Engineer: The target is 5-carboxymethyl-2-hydroxymuconate Delta-isomerase from Neisseria sp. 3986: MPHLMVEISAGLAVDETKLLADLAQALYDSGEFVLGDIKSRLYRADVSLVGTGGGGQDFIAVRLLLLAGRTDAVKQALAQAVLAVLGGLPFDCKPQYSVEVVELSPLYRKA

The starting binder is a nanobody: QVQLVESGGGLVQAGGSLRLSCAASGFTFSRIFMYWYRQAPGKEREWVAAINRDGRIREYADSVKGRFTISRDNAKNTVYLQMNSLKPEDTAVYYCYVIPGGSYWGQGTQVTVSA

This is the structural model for those sequences.
């Protein structure tokens, strides 16, 4: 049941559907998830700025929302798999990448 | 049962090279991300490298980038770590790691780099 949330800077040129598919594949390749349980979405900022904005810098920020109970080592391995996919993307001007693993509240419910 | 067995560690002078191997069993090796970690004396275990199922995506910790190369042979269920230009700060126990349905570490192999 992971939620994969991808936020990108306003001007970043990327194949959005392929990016989501590649990230979902990496999560599935961890062996931690059923493929159909991975729910992915991408948000493009309407307006974005890195620092004071002088450099034209882009970013990709990924949040992976998981049920609680996994160890820090498992969560780190998942974050590293996501970073590996991002690091392999063929950009001329490399975006800044970040990955955060967030445990869902024990009040989380699904239907 | 997941099993990971590392080998290839040893004593080497600074500037030297070693190649570590990790033989894996008990899961579908060819589908799974594999990792190397290391633990220096008195320090926390730290991530070193990751490799995706077919080896086309590889990532490294900044401290080893350009010196270490992760690779895999899916026919032999083995992941490798080629370590070049070794430094005394690379001295650690090196662990193979995988997470299918849990957290699974190998026994580790000692690498000692003398000045």
């Amino acid at each position: 049941m992971p939620h994969l949330m991808v936020e990108i800077s306003a001007g970043l040129a990327v194949d959005e559907t392929k990016l989501l598919a590649d990230l979902a594949q990496a999560l599935y390749d961890s062996g931690e998830f059923v493929l159909g349980d991975i729910k992915s979405r991408l948000y493009r900022a309407d307006v974005s700025l890195v620092g004071t904005g002088g450099g034209g810098q882009d970013f990709i920020a990924v949040r992976l929302l998981l049920l609680a109970g996994r160890t820090d080592a498992v969560k780190q391995a998942l974050a590293q798999a996501v970073l590996a996919v991002l690091g392999g993307l063929p950009f001329d001007c490399k975006p800044q990448y970040s990955v955060e693993v967030v445990e869902l509240s024990p009040l989380y419910r699904k239907a | 049962q997941v099993q990971l067995v590392e080998s290839g560690g040893g004593l080497v002078q600074a500037g030297g090279s070693l190649r570590l191997s990790c033989a894996a069993s008990g899961f579908t090796f060819s589908r799974i991300f594999m990792y190397w970690y290391r633990q220096a004396p008195g320090k926390e275990r730290e991530w070193v490298a990751a490799i995706n199922r077919d080896g086309r995506i590889r990532e490294y910790a900044d401290s080893v980038k350009g010196r270490f190369t992760i690779s895999r042979d899916n026919a032999k269920n083995t992941v490798y770590l080629q370590m070049n230009s070794l430094k005394p700060e690379d001295t650690a126990v090196y662990y193979c790691y995988v997470i299918p349905g849990g957290s699974y570490w190998g026994q580790g192999t000692q690498v000692t780099v003398s000045a």

Numbering each chain sequentially, how does it sit?

Analyst: All structures and changes in binding here are predictions, not measurements. The binder lies across two helical stretches of the target. Its Phe33 bridges them, touching target Ala26, Ala81 and Ala84, while its Tyr35, Tyr97 and Ile99 gather around target Ala77. Binder Arg53 forms a salt bridge with target Asp29.

Engineer: Does F33L push the binder's predicted affinity up or down?

Analyst: Far down. In CDR1, Phe33 covers those alanines and shares a backbone hydrogen bond with target Asp29. With leucine, no reliable pose emerges, suggesting that hydrophobicity alone is insufficient here.

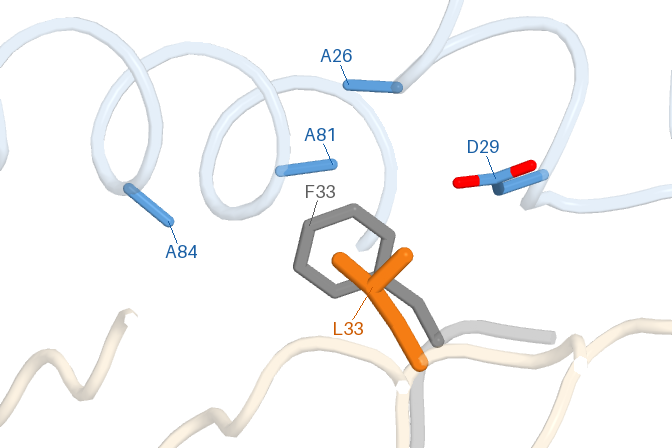
F33L beside target Ala26, Asp29, Ala81 and Ala84, with the old side chain gray, the new one orange and target residues blue. Throughout, dashed lines are the polar contacts of just the one model drawn; the text counts only contacts that most of the models share.

Engineer: How does G101L compare with the parent sequence, our best so far?

Analyst: It probably underperforms badly. Gly101 in CDR3 hydrogen-bonds through its backbone to target Glu32, and the mutant cannot be placed confidently. The loop may need glycine's flexibility or small size.

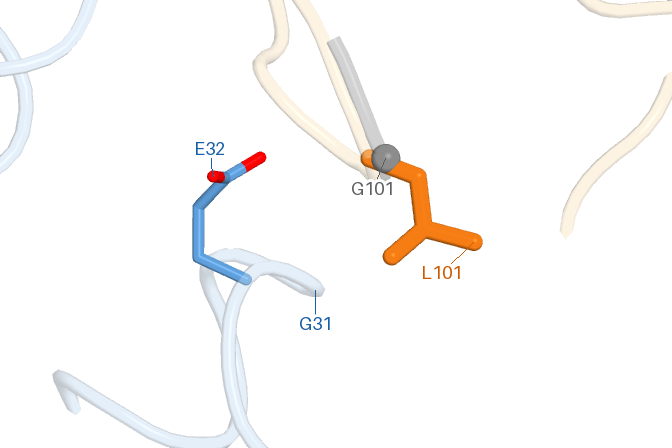
G101L beside target Gly31 and Glu32.

Engineer: Say whether P100A with G102D hurts or helps.

Analyst: It hurts predicted binding greatly. Binder Pro100 grazes target Ser30 through Glu32, and the Gly102 backbone bonds to Glu32. The mutant's position is uncertain; replacing both proline and glycine may reshape CDR3.

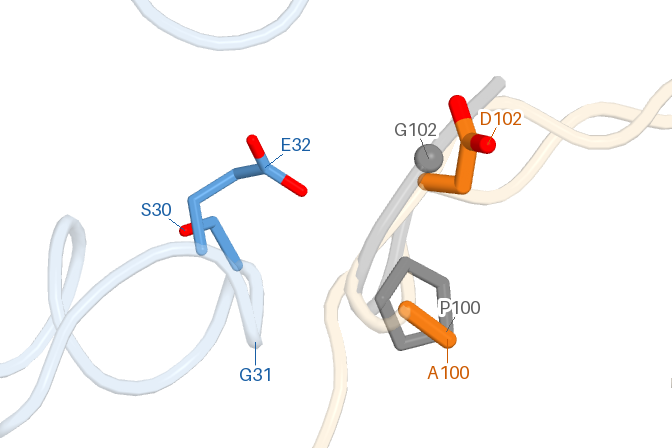
P100A and G102D overlaid on the parent's pose, near target Ser30, Gly31 and Glu32.

Engineer: Would Y35F help or hurt the interaction?

Analyst: It is predicted to help, and joins the parent sequence. This CDR1 ring stays against target Ala77 but loses its hydrogen bond to that residue's backbone. Perhaps the bond does not repay the cost of taking a hydroxyl out of water.

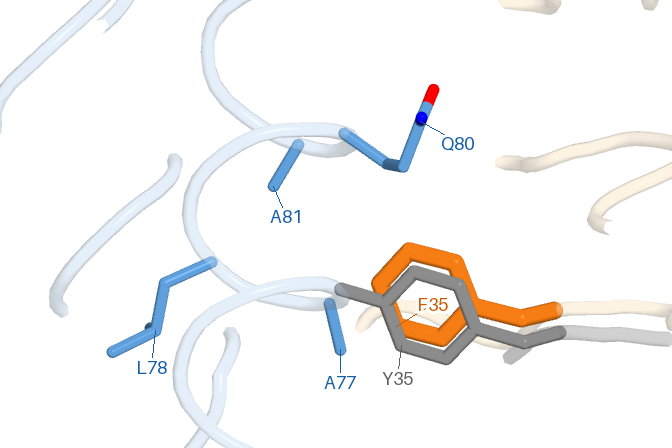
Y35F beside target Ala77, Leu78, Gln80 and Ala81.

Engineer: Is the mutant with F33N and R53K worse than the parent sequence?

Analyst: Yes, far worse in the prediction. Phe33's alanine contacts and Arg53's salt bridge to target Asp29 give way to an unresolved arrangement. Polar asparagine plausibly suits the alanines poorly, but this pair cannot separate the effects.

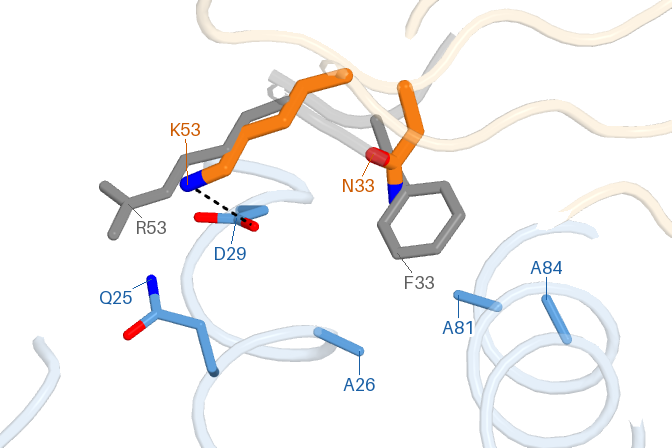
F33N and R53K near target Ala26, Asp29, Ala81 and Ala84.

Engineer: I'd welcome your opinion on whether R31Y with G101L moves affinity up or down.

Analyst: Sharply down, as modelled. Arg31 in CDR1 rests against and hydrogen-bonds to target Tyr28, while Gly101 bonds to target Glu32. No dependable pose remains. G101L is damaging alone, so tyrosine's effect is unclear.

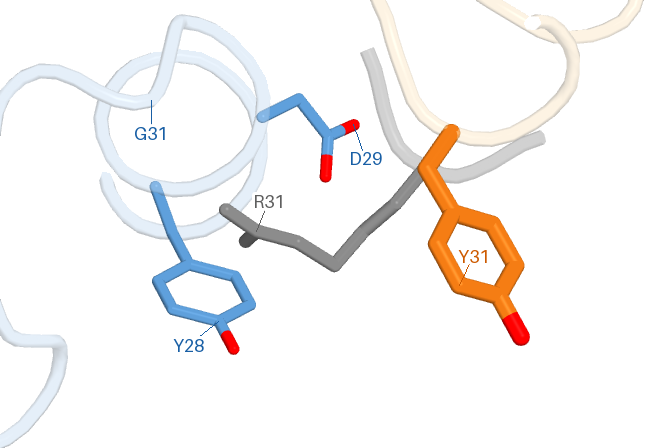
R31Y beside target Tyr28, Asp29 and Gly31.

Engineer: Evaluate F33V against the parent sequence.

Analyst: It probably falls far short. The binder has no convincing placement, and short, branched valine may be unable to span the target alanines as phenylalanine does.

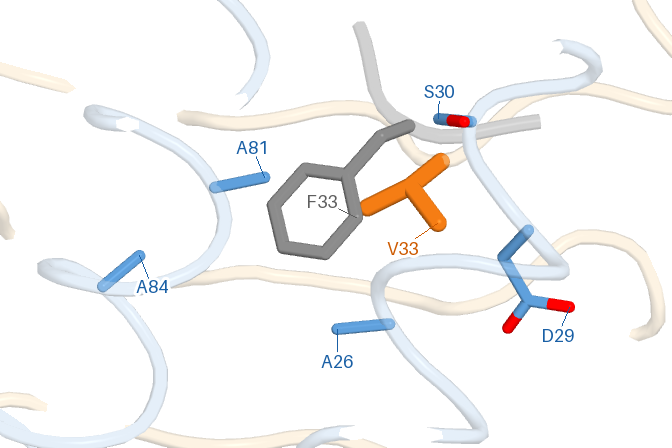
F33V near target Ala26, Asp29, Ala81 and Ala84.

Engineer: Tell me whether I32N with F33W hurts or helps.

Analyst: It is expected to hurt severely. Binder Ile32 only skims target Asp29 through Gly31, whereas Phe33 fits against the alanines. The mutant's pose is unreliable. Tryptophan may be too bulky, though asparagine could also disturb CDR1.

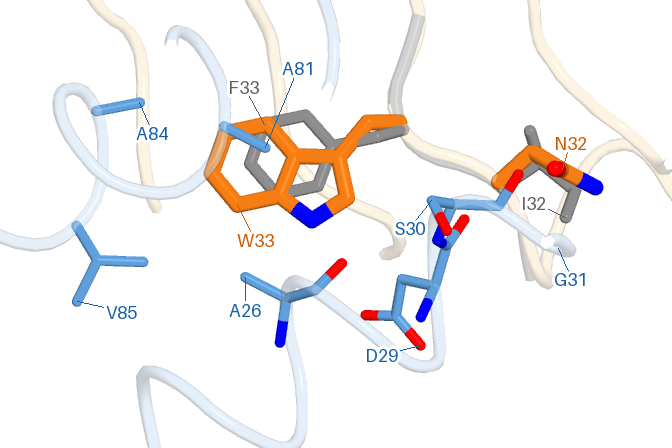
I32N and F33W overlaid on the parent's pose, near target Ala26, Asp29, Gly31 and Ala81.

Engineer: Would S103I help or hurt?

Analyst: Hurt, by a large computed margin. Ser103 in CDR3 only brushes target Thr71, Ala73 and Val74, yet isoleucine leaves the docking uncertain. Such light contacts do not explain the loss.

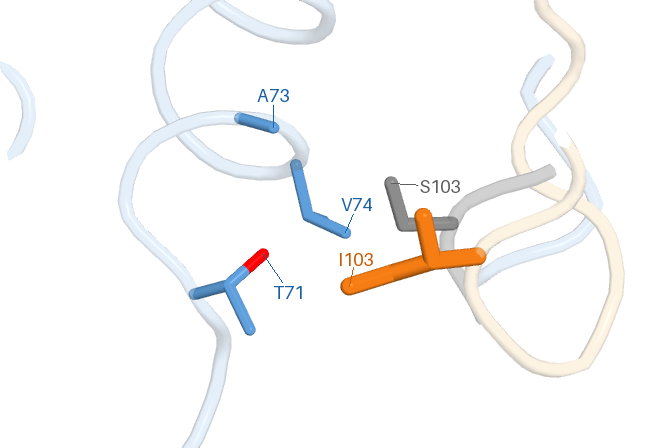
S103I beside target Thr71, Ala73 and Val74.

Engineer: Is I32L with R53K worse at binding than the parent sequence?

Analyst: No, it's predicted to be better, and both replacements carry forward. Leu32 skims the same target residues as isoleucine, and Lys53 in CDR2 keeps arginine's packing and salt bridge with target Asp29. Binder Phe33 loses contact with target Ala84. These contacts do not explain the gain, and neither replacement earns separate credit.

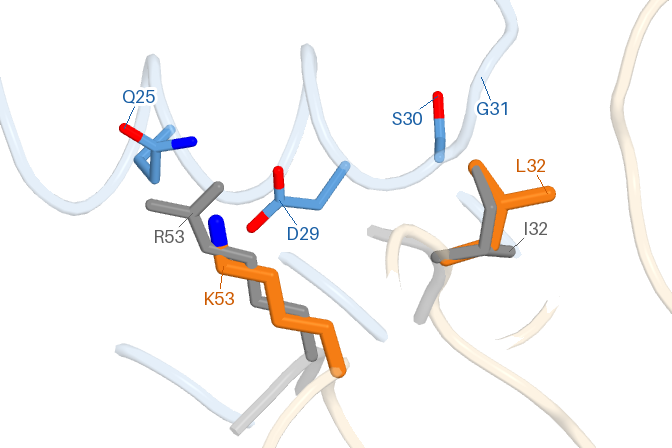
I32L and R53K near target Gln25, Asp29, Ser30 and Gly31.

Engineer: Does L32Y send affinity up or down?

Analyst: Well down, by prediction. Tyrosine settles against target Gly31, which leucine only grazes, but binder Ile99 loses target Leu78. The new contact may come at the expense of more valuable hydrophobic packing.

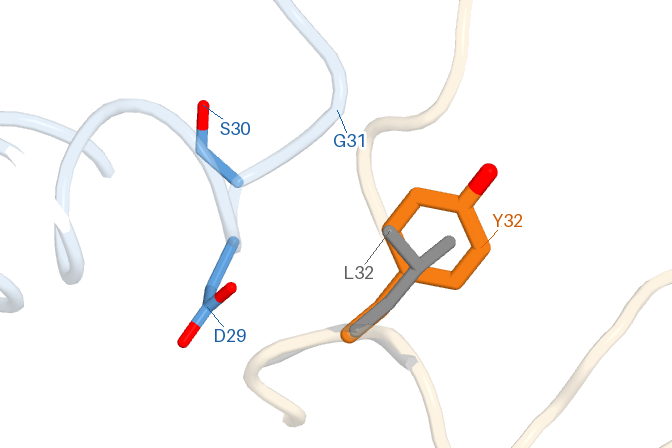
L32Y beside target Asp29, Ser30 and Gly31.

Engineer: How does F35M fare against the parent sequence?

Analyst: It probably outperforms it, and becomes the new parent. Phenylalanine packs against target Ala77, while methionine also reaches Gln80 and Ala81. Its flexible, nonpolar chain may follow the helix better than a rigid ring.

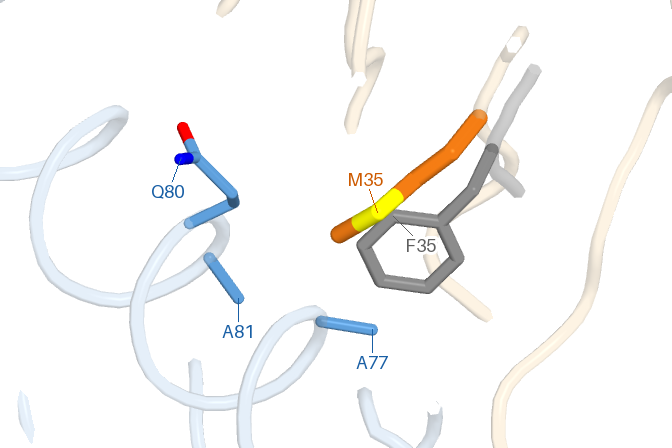
F35M beside target Ala77, Gln80 and Ala81.

Engineer: Say whether G102D alone hurts or helps.

Analyst: It hurts modelled binding greatly. Gly102 now lies lightly against target Thr71, Ala73 and Val74. Aspartate hydrogen-bonds to Thr71 and packs against Val74, but binder framework residue Tyr37 loses its hydrogen bond and packing with target Gln76. That looks like a poor exchange.

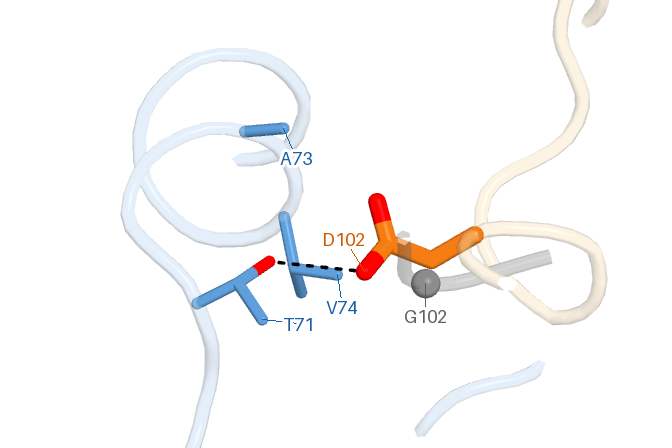
G102D beside target Thr71, Ala73 and Val74.

Engineer: Would R31H with G102N help or hurt?

Analyst: The prediction says it hurts badly. In the parent, Arg31 leans on target Tyr28 and Gly102 sits near target Thr71; the mutant has no trustworthy pose. A need for glycine at 102 would fit, although histidine may contribute.

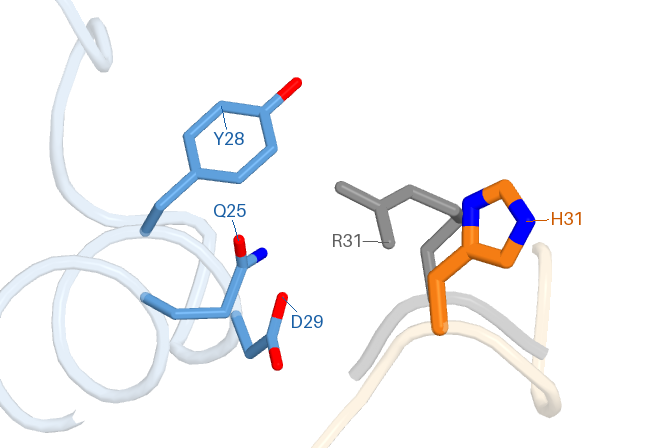
R31H beside target Gln25, Tyr28 and Asp29.

Engineer: Is the S103F mutant worse than the parent sequence?

Analyst: Yes, much worse as computed. Serine grazes target Thr71, while phenylalanine finds no lasting partner. Binder Gly101 regains its bond to target Glu32, but binder Phe33 loses packing against target Asp29, and binder Tyr37 loses target Gln76. The added bulk may shift the binder.

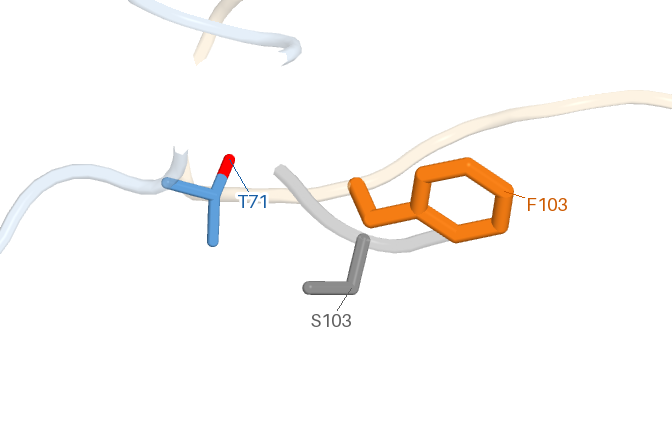
S103F beside target Thr71.

Engineer: Do F33I and I57W together push affinity up or down?

Analyst: Predicted affinity drops steeply. Phe33 contacts target Ala26, Asp29 and Ala81, and Ile57 in CDR2 covers target Ala84 and Val85. The mutant's placement is unresolved. Losing phenylalanine could suffice, so tryptophan cannot be judged separately.

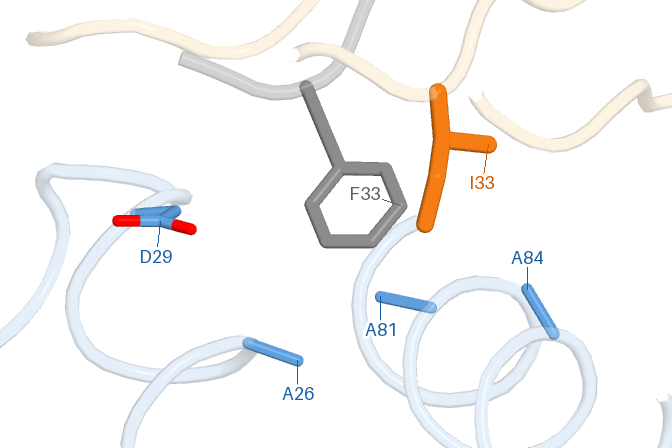
F33I near target Ala26, Asp29, Ala81 and Ala84.

Engineer: Evaluate Y97W with I99K against the parent sequence.

Analyst: It probably underperforms by a wide margin. In CDR3, Tyr97 covers target Ala73 and Ala77, while Ile99 nestles among target Ser30, Glu32, Val74, Ala77 and Leu78. No clear pose emerges. Burying lysine's charge may be costly, as may enlarging the ring.

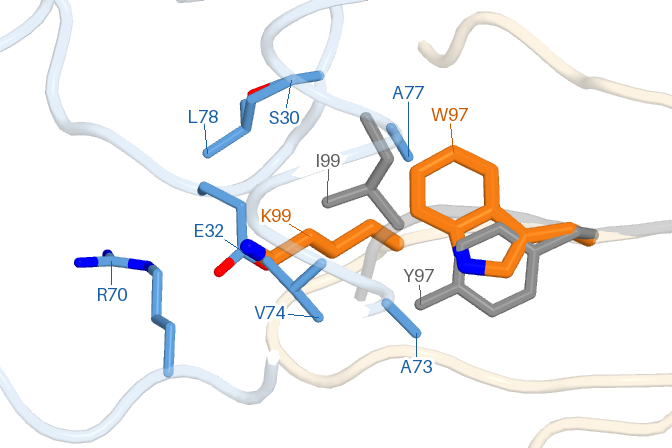
Y97W and I99K overlaid on the parent's pose, near target Glu32, Ala73, Val74, Ala77 and Leu78.

Engineer: Tell me whether L32F with Y97I hurts or helps.

Analyst: It is predicted to hurt heavily. Leu32's light touch near target Gly31 and Tyr97's alanine contacts give way to uncertain docking. An aromatic at 32 may fit poorly, echoing L32Y, or the ring at 97 may be missed.

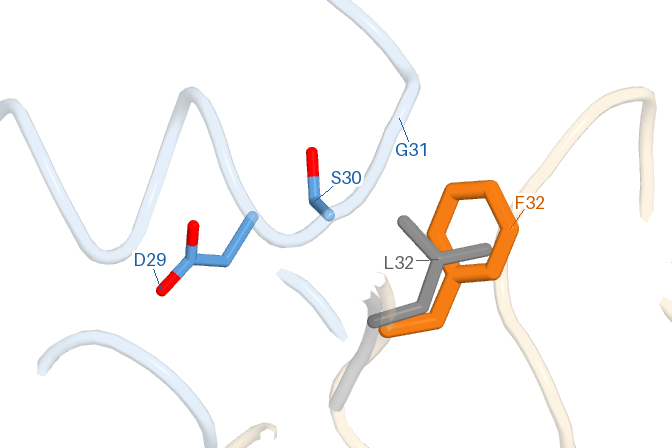
L32F beside target Asp29, Ser30 and Gly31.

Engineer: Would S103E help or hurt the interaction?

Analyst: Hurt, with a large predicted loss. Glutamate turns serine's glancing contact with target Thr71 into packing and a hydrogen bond. However, binder Tyr37 again loses target Gln76, and binder Phe33 stops packing against target Asp29, apparently outweighing the local gain.

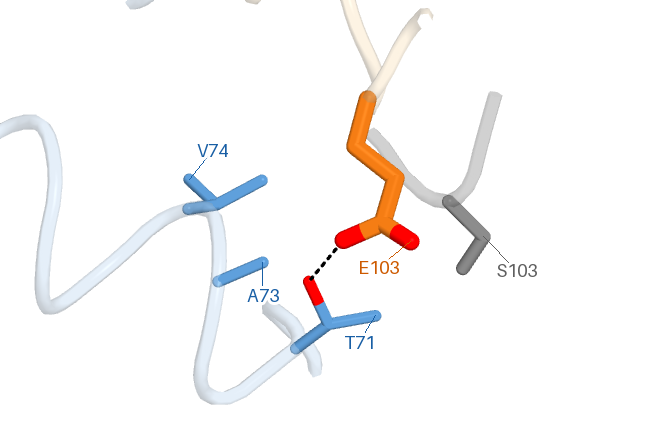
S103E beside target Thr71, Ala73 and Val74.

Engineer: Which design comes out best overall?

Analyst: The one carrying I32L, Y35M and R53K, predicted to bind far better than the start: QVQLVESGGGLVQAGGSLRLSCAASGFTFSRLFMMWYRQAPGKEREWVAAINKDGRIREYADSVKGRFTISRDNAKNTVYLQMNSLKPEDTAVYYCYVIPGGSYWGQGTQVTVSA

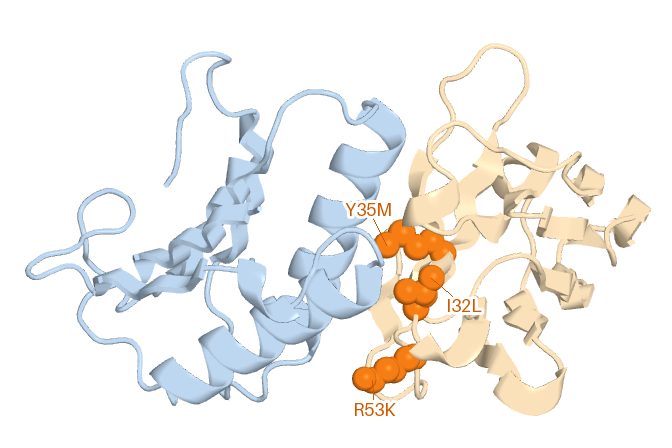
The final complex, with the target pale blue, the binder pale orange and the side chains changed by I32L, Y35M and R53K as orange spheres.

Engineer: What does this target want from a binder?

Analyst: The predictions favor closely fitted nonpolar side chains over its alanine-rich helices: phenylalanine at binder position 33 and methionine at 35, supported by Ile57, Tyr97 and Ile99. Around them, the favored design keeps a positive charge at 53 facing target Asp29, with Arg31 against target Tyr28, Trp47 against target Gln80 and Tyr37 bonded to target Gln76.

They also favor an aliphatic residue at binder position 32, glycines at 101 and 102, and a small serine at 103. They disfavor replacing Phe33 or adding bulk along that stretch of CDR3, where even a new hydrogen bond comes with lost contacts elsewhere.